The starting design is an antibody Fv, a heavy and a light variable domain, modelled against a DUF4286 family protein from a Betaproteobacteria bacterium; the sequence shown may be one domain of it. Every structure and outcome here is computed, not measured: the effects are likely, but they remain unverified predictions from a structural model.

Target sequence: MKEPKFFLVVRFWIAPGGAQQVMKWLEGGHIQEVMRQPGFISVRRLKLPEEDATGGWSAHCMLYGIESRAHYEQYLANQQLHAKFSKEREPFATKLRIERFAGEVDFSL

Starting design: VH: QVQLQQSDAELVKPGASVKISCKASGYTFNNDYIHWVKQKPEQGLEWIGYINMEDGLTKYNEKFKGKATLTADKSSSTAYMQLNSLTSEDSAVYFCKMIFYDYWGQGTTLTVSS VL: DIVMTQSQKFMSTSLGNRVSVTCKASQNIDVSLAWFQQKPGQSPKTLIYSASARHSGVPDRFTGSGSGTDFTLTINNVQSEDLAEYFCQQWEDSSLTFGGGTKLEIK

In silico complex, binder last:
Amino acid sequence: MKEPKFFLVVRFWIAPGGAQQVMKWLEGGHIQEVMRQPGFISVRRLKLPEEDATGGWSAHCMLYGIESRAHYEQYLANQQLHAKFSKEREPFATKLRIERFAGEVDFSL
Amino acid sequence: QVQLQQSDAELVKPGASVKISCKASGYTFNNDYIHWVKQKPEQGLEWIGYINMEDGLTKYNEKFKGKATLTADKSSSTAYMQLNSLTSEDSAVYFCKMIFYDYWGQGTTLTVSS
Amino acid sequence: DIVMTQSQKFMSTSLGNRVSVTCKASQNIDVSLAWFQQKPGQSPKTLIYSASARHSGVPDRFTGSGSGTDFTLTINNVQSEDLAEYFCQQWEDSSLTFGGGTKLEIK
Repeated sequence: MKEPKFFLVVRFWIAPGGAQQVMKWLEGGHIQEVMRQPGFISVRRLKLPEEDATGGWSAHCMLYGIESRAHYEQYLANQQLHAKFSKEREPFATKLRIERFAGEVDFSL
Repeated sequence: QVQLQQSDAELVKPGASVKISCKASGYTFNNDYIHWVKQKPEQGLEWIGYINMEDGLTKYNEKFKGKATLTADKSSSTAYMQLNSLTSEDSAVYFCKMIFYDYWGQGTTLTVSS
Repeated sequence: DIVMTQSQKFMSTSLGNRVSVTCKASQNIDVSLAWFQQKPGQSPKTLIYSASARHSGVPDRFTGSGSGTDFTLTINNVQSEDLAEYFCQQWEDSSLTFGGGTKLEIK
């Protein structure tokens, strides 16, 4: 299996009462659509400690392994895809907060 | 700690426009939603709409479409609300707020006087 | 639109008493409800979010309960600084709507 050379990290927080709606959207198509983008080869979701947000918002993280920086830049440039995702999130916009960052792998064992 | 600092009180004439600002301090907006709320004296609170600070996507209470225009400058972490064609019914205190951190701005008093 | 109703506009109490402020939603909002305190000339202050979670720095004597359509803010051992107006607010559908408010007085 290919090893990713680049990672997209998506930190997100879900308001109390919002988890079912957000996770249904993530697991029921959104993650799969991201994984169909060129160069996306792995995904992991982490549940994080709760101290990262104002009381009661659960903290999570998606780790997307990507073949290369070029594939990540291609993903970023797909404005139509990101507009689609923003529209899909609208029904739970007040229940979900997202931060994104990314980086190239510079050490592996 | 996040603080939302709003622009100063405004006294304007009917028919004018005004632009109220809401700036985050100690925080750079990311995929955050800034909501705007109207409160008239001795009355309840009304939601005007929101703007997403990352992509500029807006949603408006139907009552305020055409009255309010929400914009954002993400480089300065500042949200704006423009109110047009002012009448005395627009005299109110206007708040910005975040849901995630659940903070309110200090409020901006708008007085529309002939 | 989701309508939030606070049926009591005014409530009177004595220091040290227990009072309950109620709020009813026109449809199921699960736990997407917050309670605010507002004193004259001030911004609203969040007391309770997600129906029952206290905001940072809010005294234990404030508690929130309920889910679905019926919600209650309970103030135990009322203090003089608790004399204010109390609002509920929903955020289930990514818009915000507010209850009409309940003014708490001491006699």

Residues are numbered sequentially along each chain, not by an antibody scheme. Binder residues are labelled heavy or light; all others belong to the target.

The design sits on a strongly charged surface. In CDR-H1, heavy Tyr27 hydrogen-bonds to Arg97, heavy Asp32 forms a salt bridge with the same arginine, heavy Asn30 and Asn31 lie against Glu99 and Ile98, and heavy Tyr33 covers Ala93. In CDR-H2, heavy Glu54 pairs with Arg100 and heavy Asp55 hydrogen-bonds to Ser86. Heavy Phe100, in CDR-H3, nestles among Trp13, Trp57 and Arg97. On the light side, Val31 and Ser50 rest on Pro16, Tyr49 meets Gly55, Trp91 covers Ala15, Thr94 and Lys95, Glu92 pairs with Lys95, and Ser94 hydrogen-bonds to the backbone of Glu90 and Ala93.

Each mutant below is compared with the reference, meaning the best design so far. A mutant predicted to do better becomes the new reference.

## Trial 1: heavy D55G and F100L

This mutant carries two heavy-chain mutations. In the reference, heavy Asp55 hydrogen-bonds to Ser86, and heavy Phe100 fills a site lined by Trp13, Trp57 and Arg97.

The predicted effect is strongly negative, and the reference stays. The model finds no trustworthy placement for the mutant, so its new contacts cannot be read. A likely reason is that glycine has no side chain to bond with Ser86, while leucine lacks the aromatic ring of phenylalanine; the pair cannot be separated.

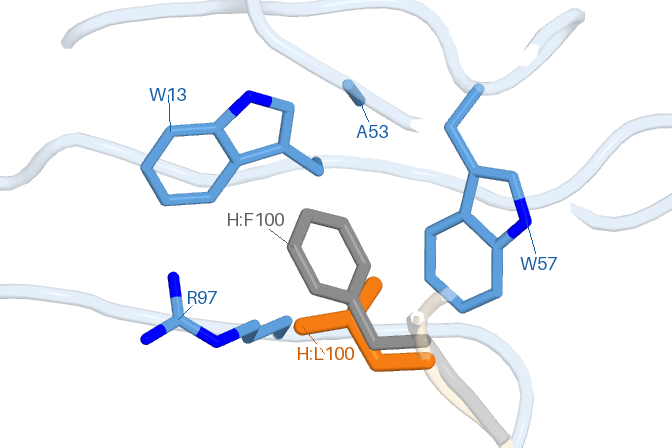
Heavy F100L near Trp13, Ala53, Trp57 and Arg97, with the mutant laid onto the earlier design's pose: old side chain gray, new one orange, target residues blue. Throughout, dashed lines are the polar contacts of just the one model drawn; the discussion ignores those that don't recur across predictions.

## Trial 2: heavy Y27D and light V31M

Heavy Tyr27 hydrogen-bonds to Arg97, and light Val31, in CDR-L1, rests on Pro16. Both change here.

The mutant is predicted to bind more weakly, so neither mutation is kept. Heavy Asp27 and light Met31 both lack a steady contact with the target. Aspartate has the right charge for Arg97, but it is much shorter than tyrosine and probably falls short. The share owed to methionine is unknown.

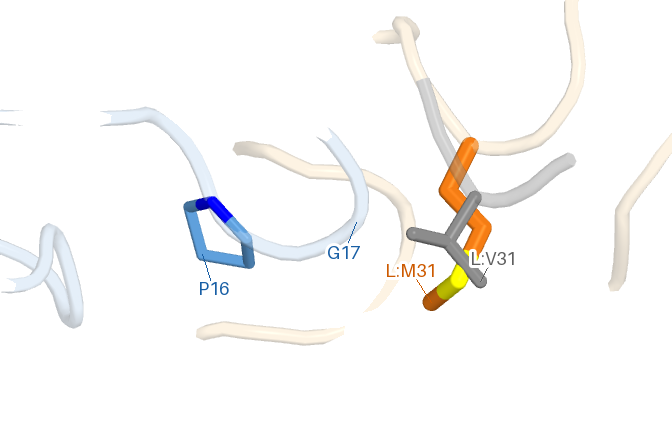
Light V31M beside Pro16 and Gly17.

## Trial 3: heavy D32Y and light W91Y

Heavy Asp32 holds Arg97 through a salt bridge. Light Trp91, in CDR-L3, covers Ala15, Thr94 and Lys95, and its backbone hydrogen-bonds to Thr94.

The modelled interaction gets weaker, and the reference is unchanged. Heavy Tyr32 makes no steady contact. Light Tyr91 keeps the backbone bond and its hold on Thr94, but not Ala15 or Lys95. Heavy Asn30 and Asn31 gain contacts with Arg100 and Ile98, which evidently do not compensate. The loss of a negative charge opposite Arg97 is a plausible cause, though the light-chain change may contribute.

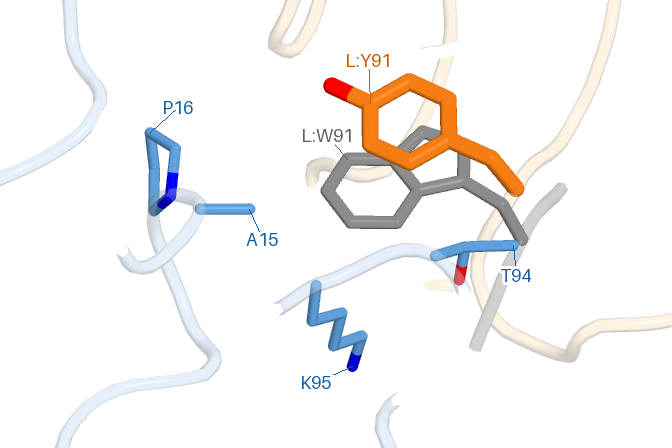
Light W91Y near Ala15, Pro16, Thr94 and Lys95.

## Trial 4: heavy N30I

This single mutation replaces heavy Asn30, which lies against Glu99 from CDR-H1.

The predicted effect is negative, and asparagine stays. Heavy Ile30 only grazes Arg97, although heavy Asp32, Leu57 and Lys59 pick up extra packing on Arg97, Ser86 and Glu90. An oily side chain is probably a poor match for surroundings this charged.

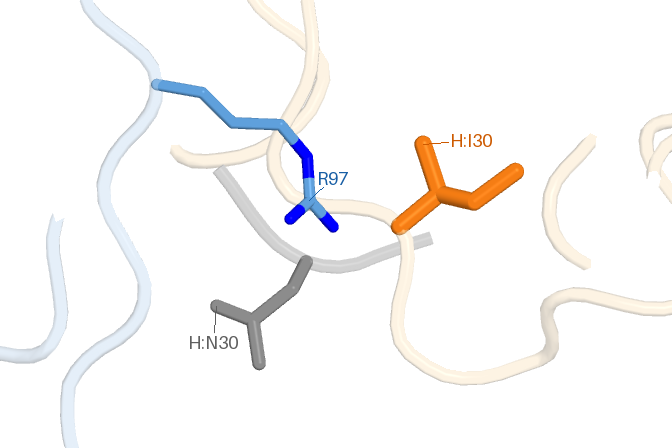
Heavy N30I near Arg97, with the old binder laid onto the new pose.

## Trial 5: light A53S and S94T

Light Ala53, in CDR-L2, has no steady contact. Light Ser94, in CDR-L3, uses its side chain to hydrogen-bond to the backbone of Glu90 and Ala93.

This mutant is predicted to bind more tightly, and both mutations go into the new reference. Light Thr94 now hydrogen-bonds to Glu90 and packs on Ala93 and Thr94, while heavy Tyr50 gains a hydrogen bond to Glu90. Light Ser53 still touches nothing steadily. Threonine keeps serine's hydroxyl and adds a methyl group, which may explain the extra packing, but the two mutations were not tested apart.

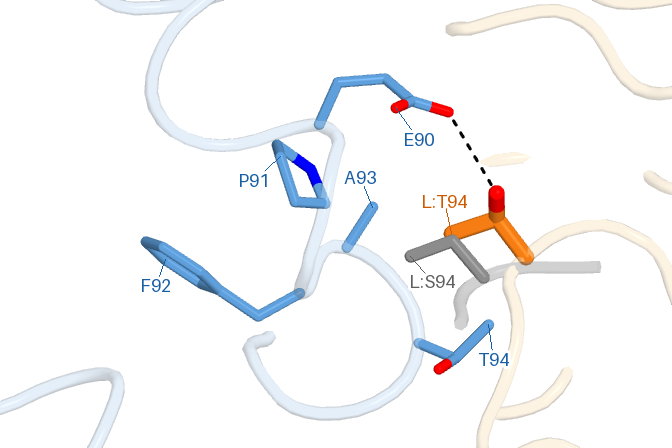
Light S94T near Glu90, Pro91, Phe92, Ala93 and Thr94.

## Trial 6: heavy D55L and light L96N

Heavy Asp55 again changes, this time to leucine, losing a residue that hydrogen-bonds to Ser86. Light Leu96, at the end of CDR-L3, makes only slight contact with Thr94.

The modelled interaction gets much weaker, and the reference holds. No reliable pose emerges, so nothing can be said about new contacts. Leucine cannot hydrogen-bond through its side chain, which would leave Ser86 without its partner; the effect of light Asn96 remains unresolved.

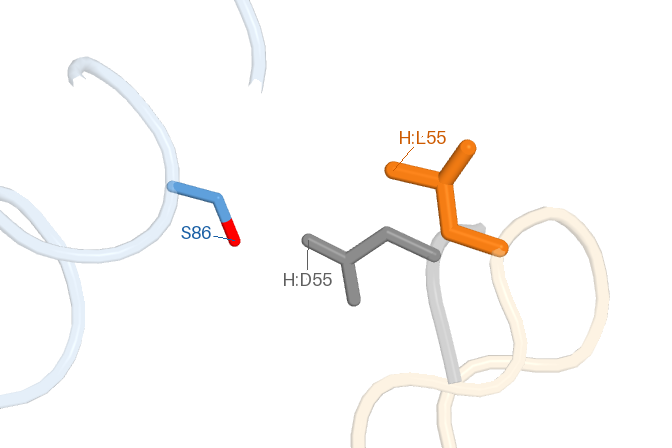
Heavy D55L near Ser86, with the mutant laid onto the earlier design's pose.

## Trial 7: heavy D32H, E54L and L57F

Heavy Asp32 packs on Arg97 and forms a salt bridge with it, heavy Glu54 pairs with Arg100, and heavy Leu57 lightly touches Ser86 and Glu90.

The mutant is predicted to bind far more weakly, and all three mutations are dropped. Heavy Phe57 gains packing on Lys87 and Glu90, and heavy Lys59 also meets Glu90. However, heavy His32 keeps only packing on Arg97, and heavy Leu54 merely brushes Arg100. Removing two negative charges that face arginines is the likeliest cause, though no single mutation can be blamed.

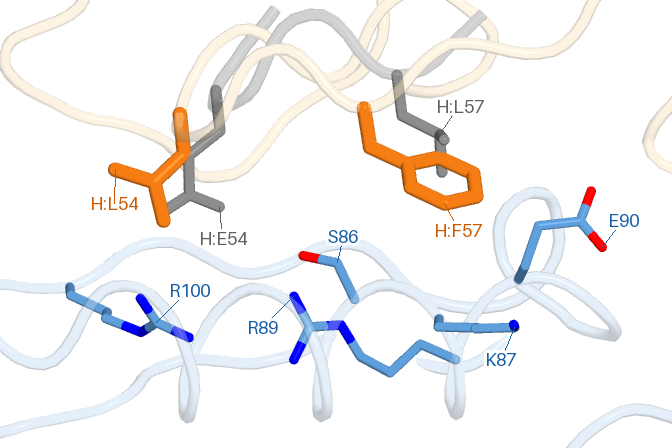
Heavy L57F and E54L near Ser86, Lys87, Arg89, Glu90 and Arg100.

## Trial 8: heavy L57S and Y101K, light V31Y

Heavy Leu57 lightly touches Ser86 and Glu90, heavy Tyr101 in CDR-H3 grazes Arg97, and light Val31 rests on Pro16.

The predicted effect is negative, and the reference does not move. Heavy Ser57 loses steady contact, heavy Lys101 shifts to a faint touch on Asp52 and Thr54, and light Tyr31 holds Pro16 less well than valine. The heavy Tyr50 bond to Glu90 also disappears. Every replaced side chain ends with only weak contact or none, which fits the result without showing which mutation matters most.

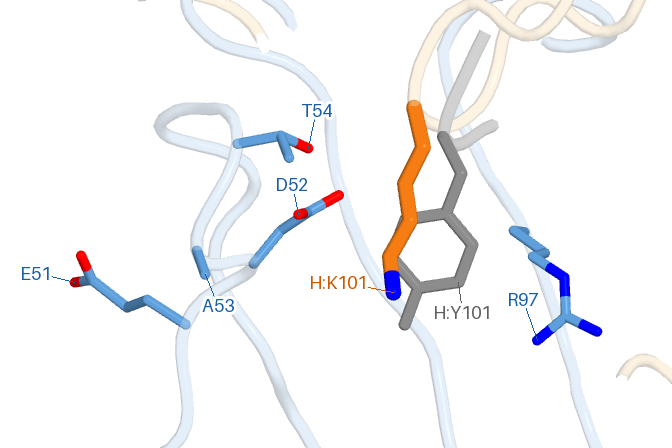
Heavy Y101K near Glu51, Asp52, Ala53, Thr54 and Arg97.

## Trial 9: heavy E54W and light L96S

Heavy Glu54 forms a salt bridge with Arg100, and light Leu96 slightly touches Thr94.

The modelled interaction gets much weaker, so glutamate and leucine remain. The model again offers no dependable pose. Tryptophan is large and uncharged, so it cannot replace the salt bridge, which may be the main loss; light Ser96 could also play a part.

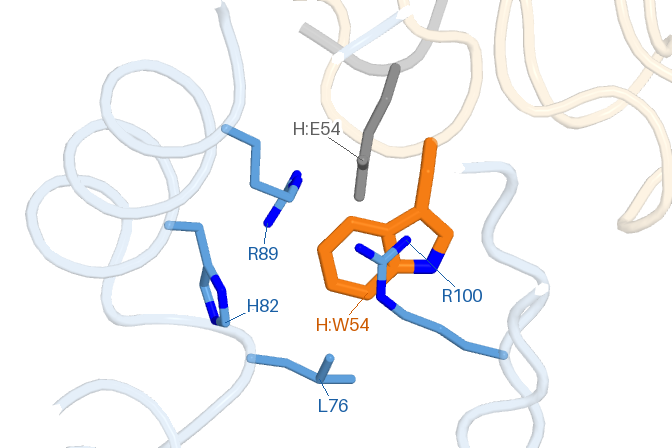
Heavy E54W near Leu76, His82, Arg89 and Arg100.

## Trial 10: light W91F

Light Trp91 covers Ala15, Thr94 and Lys95, with a backbone hydrogen bond to Thr94. Here it alone changes.

The mutant is predicted to bind more tightly and becomes the reference. Light Phe91 keeps the backbone bond and the packing on Thr94 and Lys95, giving up only Ala15. Heavy Glu54 gains a salt bridge with Arg89, while heavy Asn31 loses its packing on Ile98 and light Tyr49 its bond to Gly55. The smaller ring may simply fit better while staying aromatic.

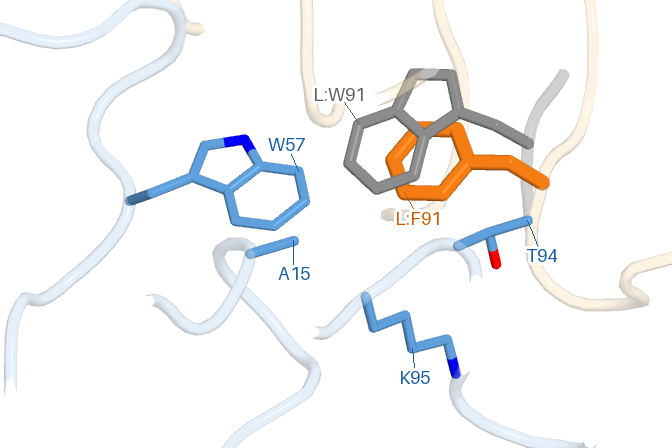
Light W91F near Ala15, Trp57, Thr94 and Lys95.

## Trial 11: light H55R

Light His55, in CDR-L2, packs on Thr54.

Predicted binding is about the same, and histidine is retained. Light Arg55 makes no steady contact, but heavy Phe100 now packs on Thr54. That replacement contact may offset the loss.

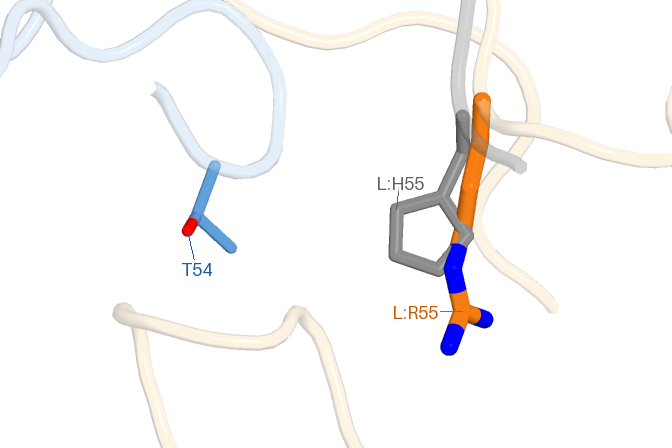
Light H55R near Thr54.

## Trial 12: heavy N31D, light S32T and Y49N

Heavy Asn31 slightly touches Arg89, Ile98 and Arg100. Light Ser32 grazes Lys95, and light Tyr49, a framework residue, packs on Trp57.

The predicted effect is positive, and all three mutations enter the reference. Heavy Asp31 forms salt bridges with Arg89 and Arg100 and packs on Ile98, and light Thr32 packs on Lys95. Light Asn49 makes only slight contact. Heavy Glu54 loses its salt bridges to the same two arginines, so the charge pairing moves as well as grows. A negative charge between arginines is the likeliest benefit, but the mutations arrive together.

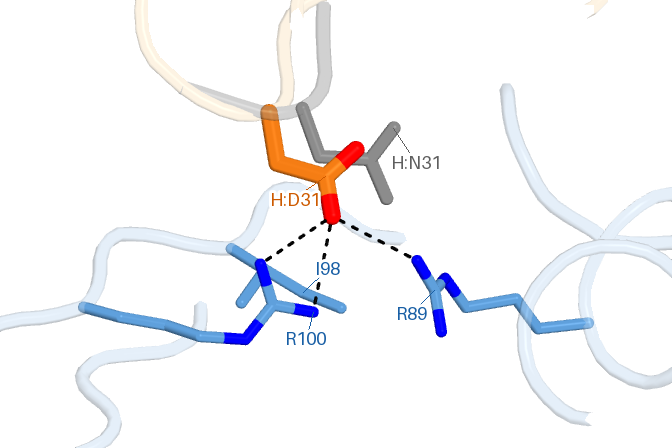
Heavy N31D near Arg89, Ile98 and Arg100.

## Trial 13: heavy N30I

The mutation from Trial 4 returns in a new background, where heavy Asn30 still packs on Glu99.

The mutant is predicted to bind more weakly, and asparagine stays. Heavy Ile30 again only skims Arg97, even though heavy Glu54 regains its salt bridge with Arg100. The same inference applies: an oily residue suits this charged patch poorly.

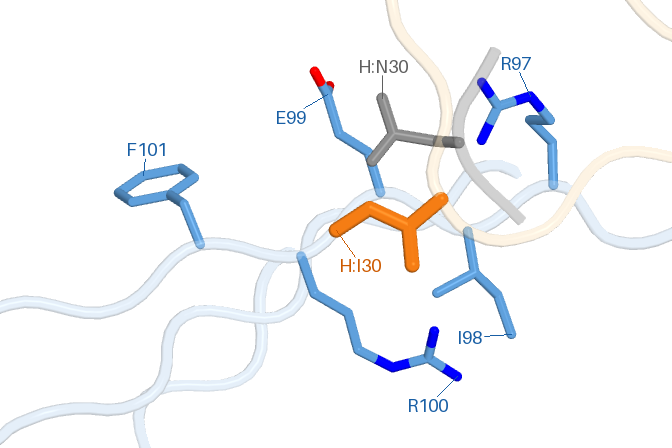
Heavy N30I near Arg97, Ile98, Glu99, Arg100 and Phe101.

## Trial 14: heavy T28R, D31N and Y101K

Heavy Thr28 has no steady contact. Heavy Asp31 holds Arg89 and Arg100 by salt bridges and packs on Ile98, and heavy Tyr101 packs on Ala53.

The modelled interaction gets weaker, and the reference survives. Heavy Arg28 still finds no steady contact, heavy Asn31 only grazes Arg89 and Ile98, and heavy Lys101 packs on Thr54. The heavy Tyr50 contacts with Glu90 give way to packing on Ala93. Neutral asparagine cannot form the salt bridges, a probable part of the loss, but the other two mutations may add to it.

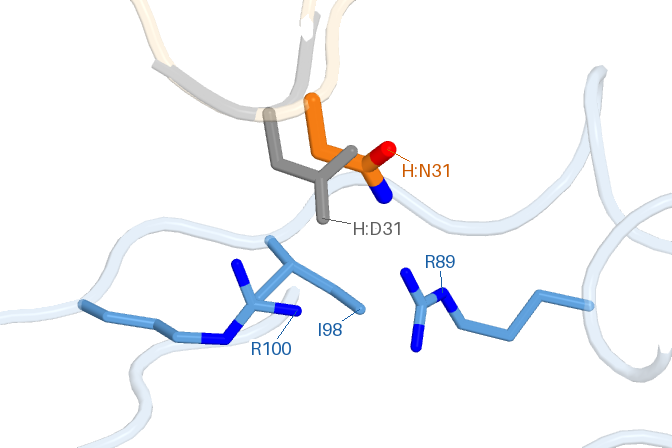
Heavy D31N near Arg89, Ile98 and Arg100.

## Trial 15: heavy M53L and light N49E

Heavy Met53, in CDR-H2, has no steady contact, and light Asn49 lightly touches Thr54, Gly55 and Trp57.

Predicted binding is weaker, so neither mutation is adopted. Light Glu49 actually gains a hydrogen bond to Trp57, and heavy Leu53 remains out of contact. Heavy Phe100 and Tyr101 lose their packing on Thr54 and Ala53, which may matter, but the contacts do not clearly explain the result.

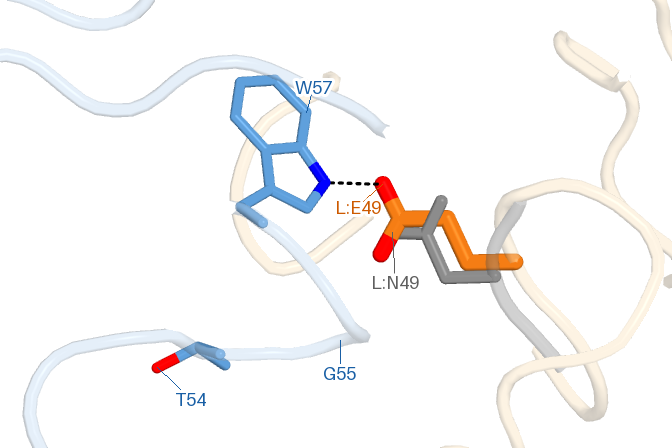
Light N49E near Thr54, Gly55 and Trp57.

## Trial 16: heavy L57G

Heavy Leu57 lightly touches Ser86 and Glu90, and it is the only residue changed.

The predicted effect is negative, and leucine stays. Heavy Gly57 has no steady contact. With no side chain, glycine gives up even this modest touch, and its added flexibility may also cost something.

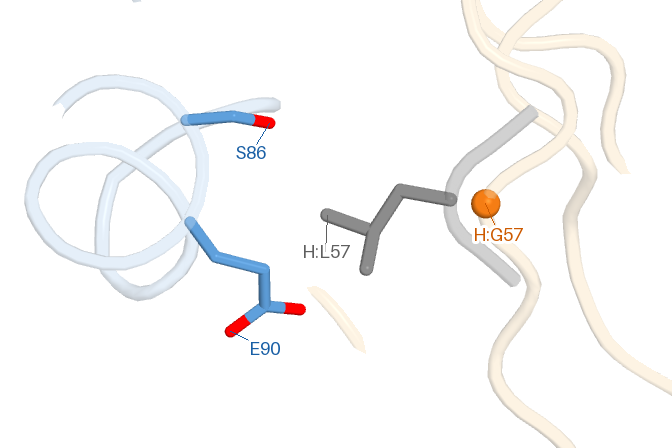
Heavy L57G near Ser86 and Glu90.

## The final design

The best design is the reference set in Trial 12. It carries heavy N31D and light S32T, Y49N, A53S, W91F and S94T, and it is predicted to bind much more tightly than the start.

Final design: VH: QVQLQQSDAELVKPGASVKISCKASGYTFNDDYIHWVKQKPEQGLEWIGYINMEDGLTKYNEKFKGKATLTADKSSSTAYMQLNSLTSEDSAVYFCKMIFYDYWGQGTTLTVSS VL: DIVMTQSQKFMSTSLGNRVSVTCKASQNIDVTLAWFQQKPGQSPKTLINSASSRHSGVPDRFTGSGSGTDFTLTINNVQSEDLAEYFCQQFEDTSLTFGGGTKLEIK

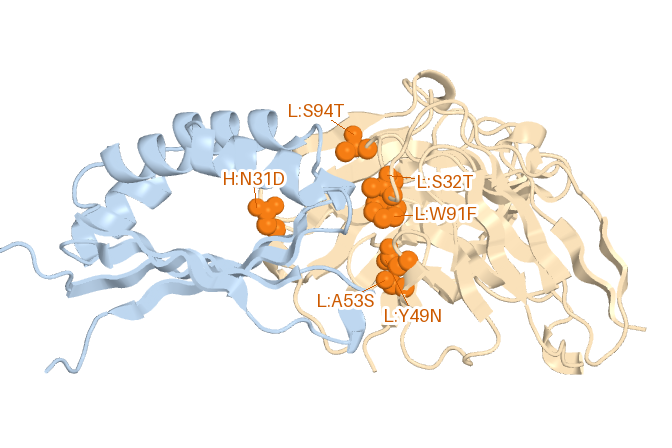
The whole final complex, with the target pale blue, the binder pale orange, and the side chains that differ from the start shown as orange spheres.

## What this target wants from a binder

The predictions favor a binder that answers charge with charge. Arg89, Arg97 and Arg100 call for acidic side chains: in the final model heavy Asp31 and Asp32 supply them, and mutants that neutralize either do worse, though always alongside other mutations. Heavy Glu54 loses its salt bridges in the final model, yet both mutants that replace it fare far worse, again in combinations. Glutamate remains the safer choice.

Near Ser86, heavy position 55 favors a side chain that can hydrogen-bond; glycine and leucine both accompany large predicted losses, each with a partner mutation. Heavy position 30 gives a cleaner lesson: keep polar asparagine, because isoleucine alone is unfavorable in two backgrounds. Heavy Leu57 is also worth keeping, since glycine alone weakens the prediction.

Around Trp13 and Trp57, heavy Phe100 provides an aromatic surface, and leucine there is a doubtful choice. Heavy Tyr101 looks preferable to lysine, though lysine was never tested alone. On the light chain, phenylalanine at position 91 is favored over tryptophan by a direct comparison, while tyrosine remains unresolved. Light Thr94 suits Glu90 and its neighbors, light Glu92 pairs with Lys95, and compact light Val31 suits Pro16; larger residues there appear only in weaker combinations.

Above all, avoid giving up a charge or hydrogen-bonding partner for oily bulk, and do not assume that one new contact will repay what is lost elsewhere.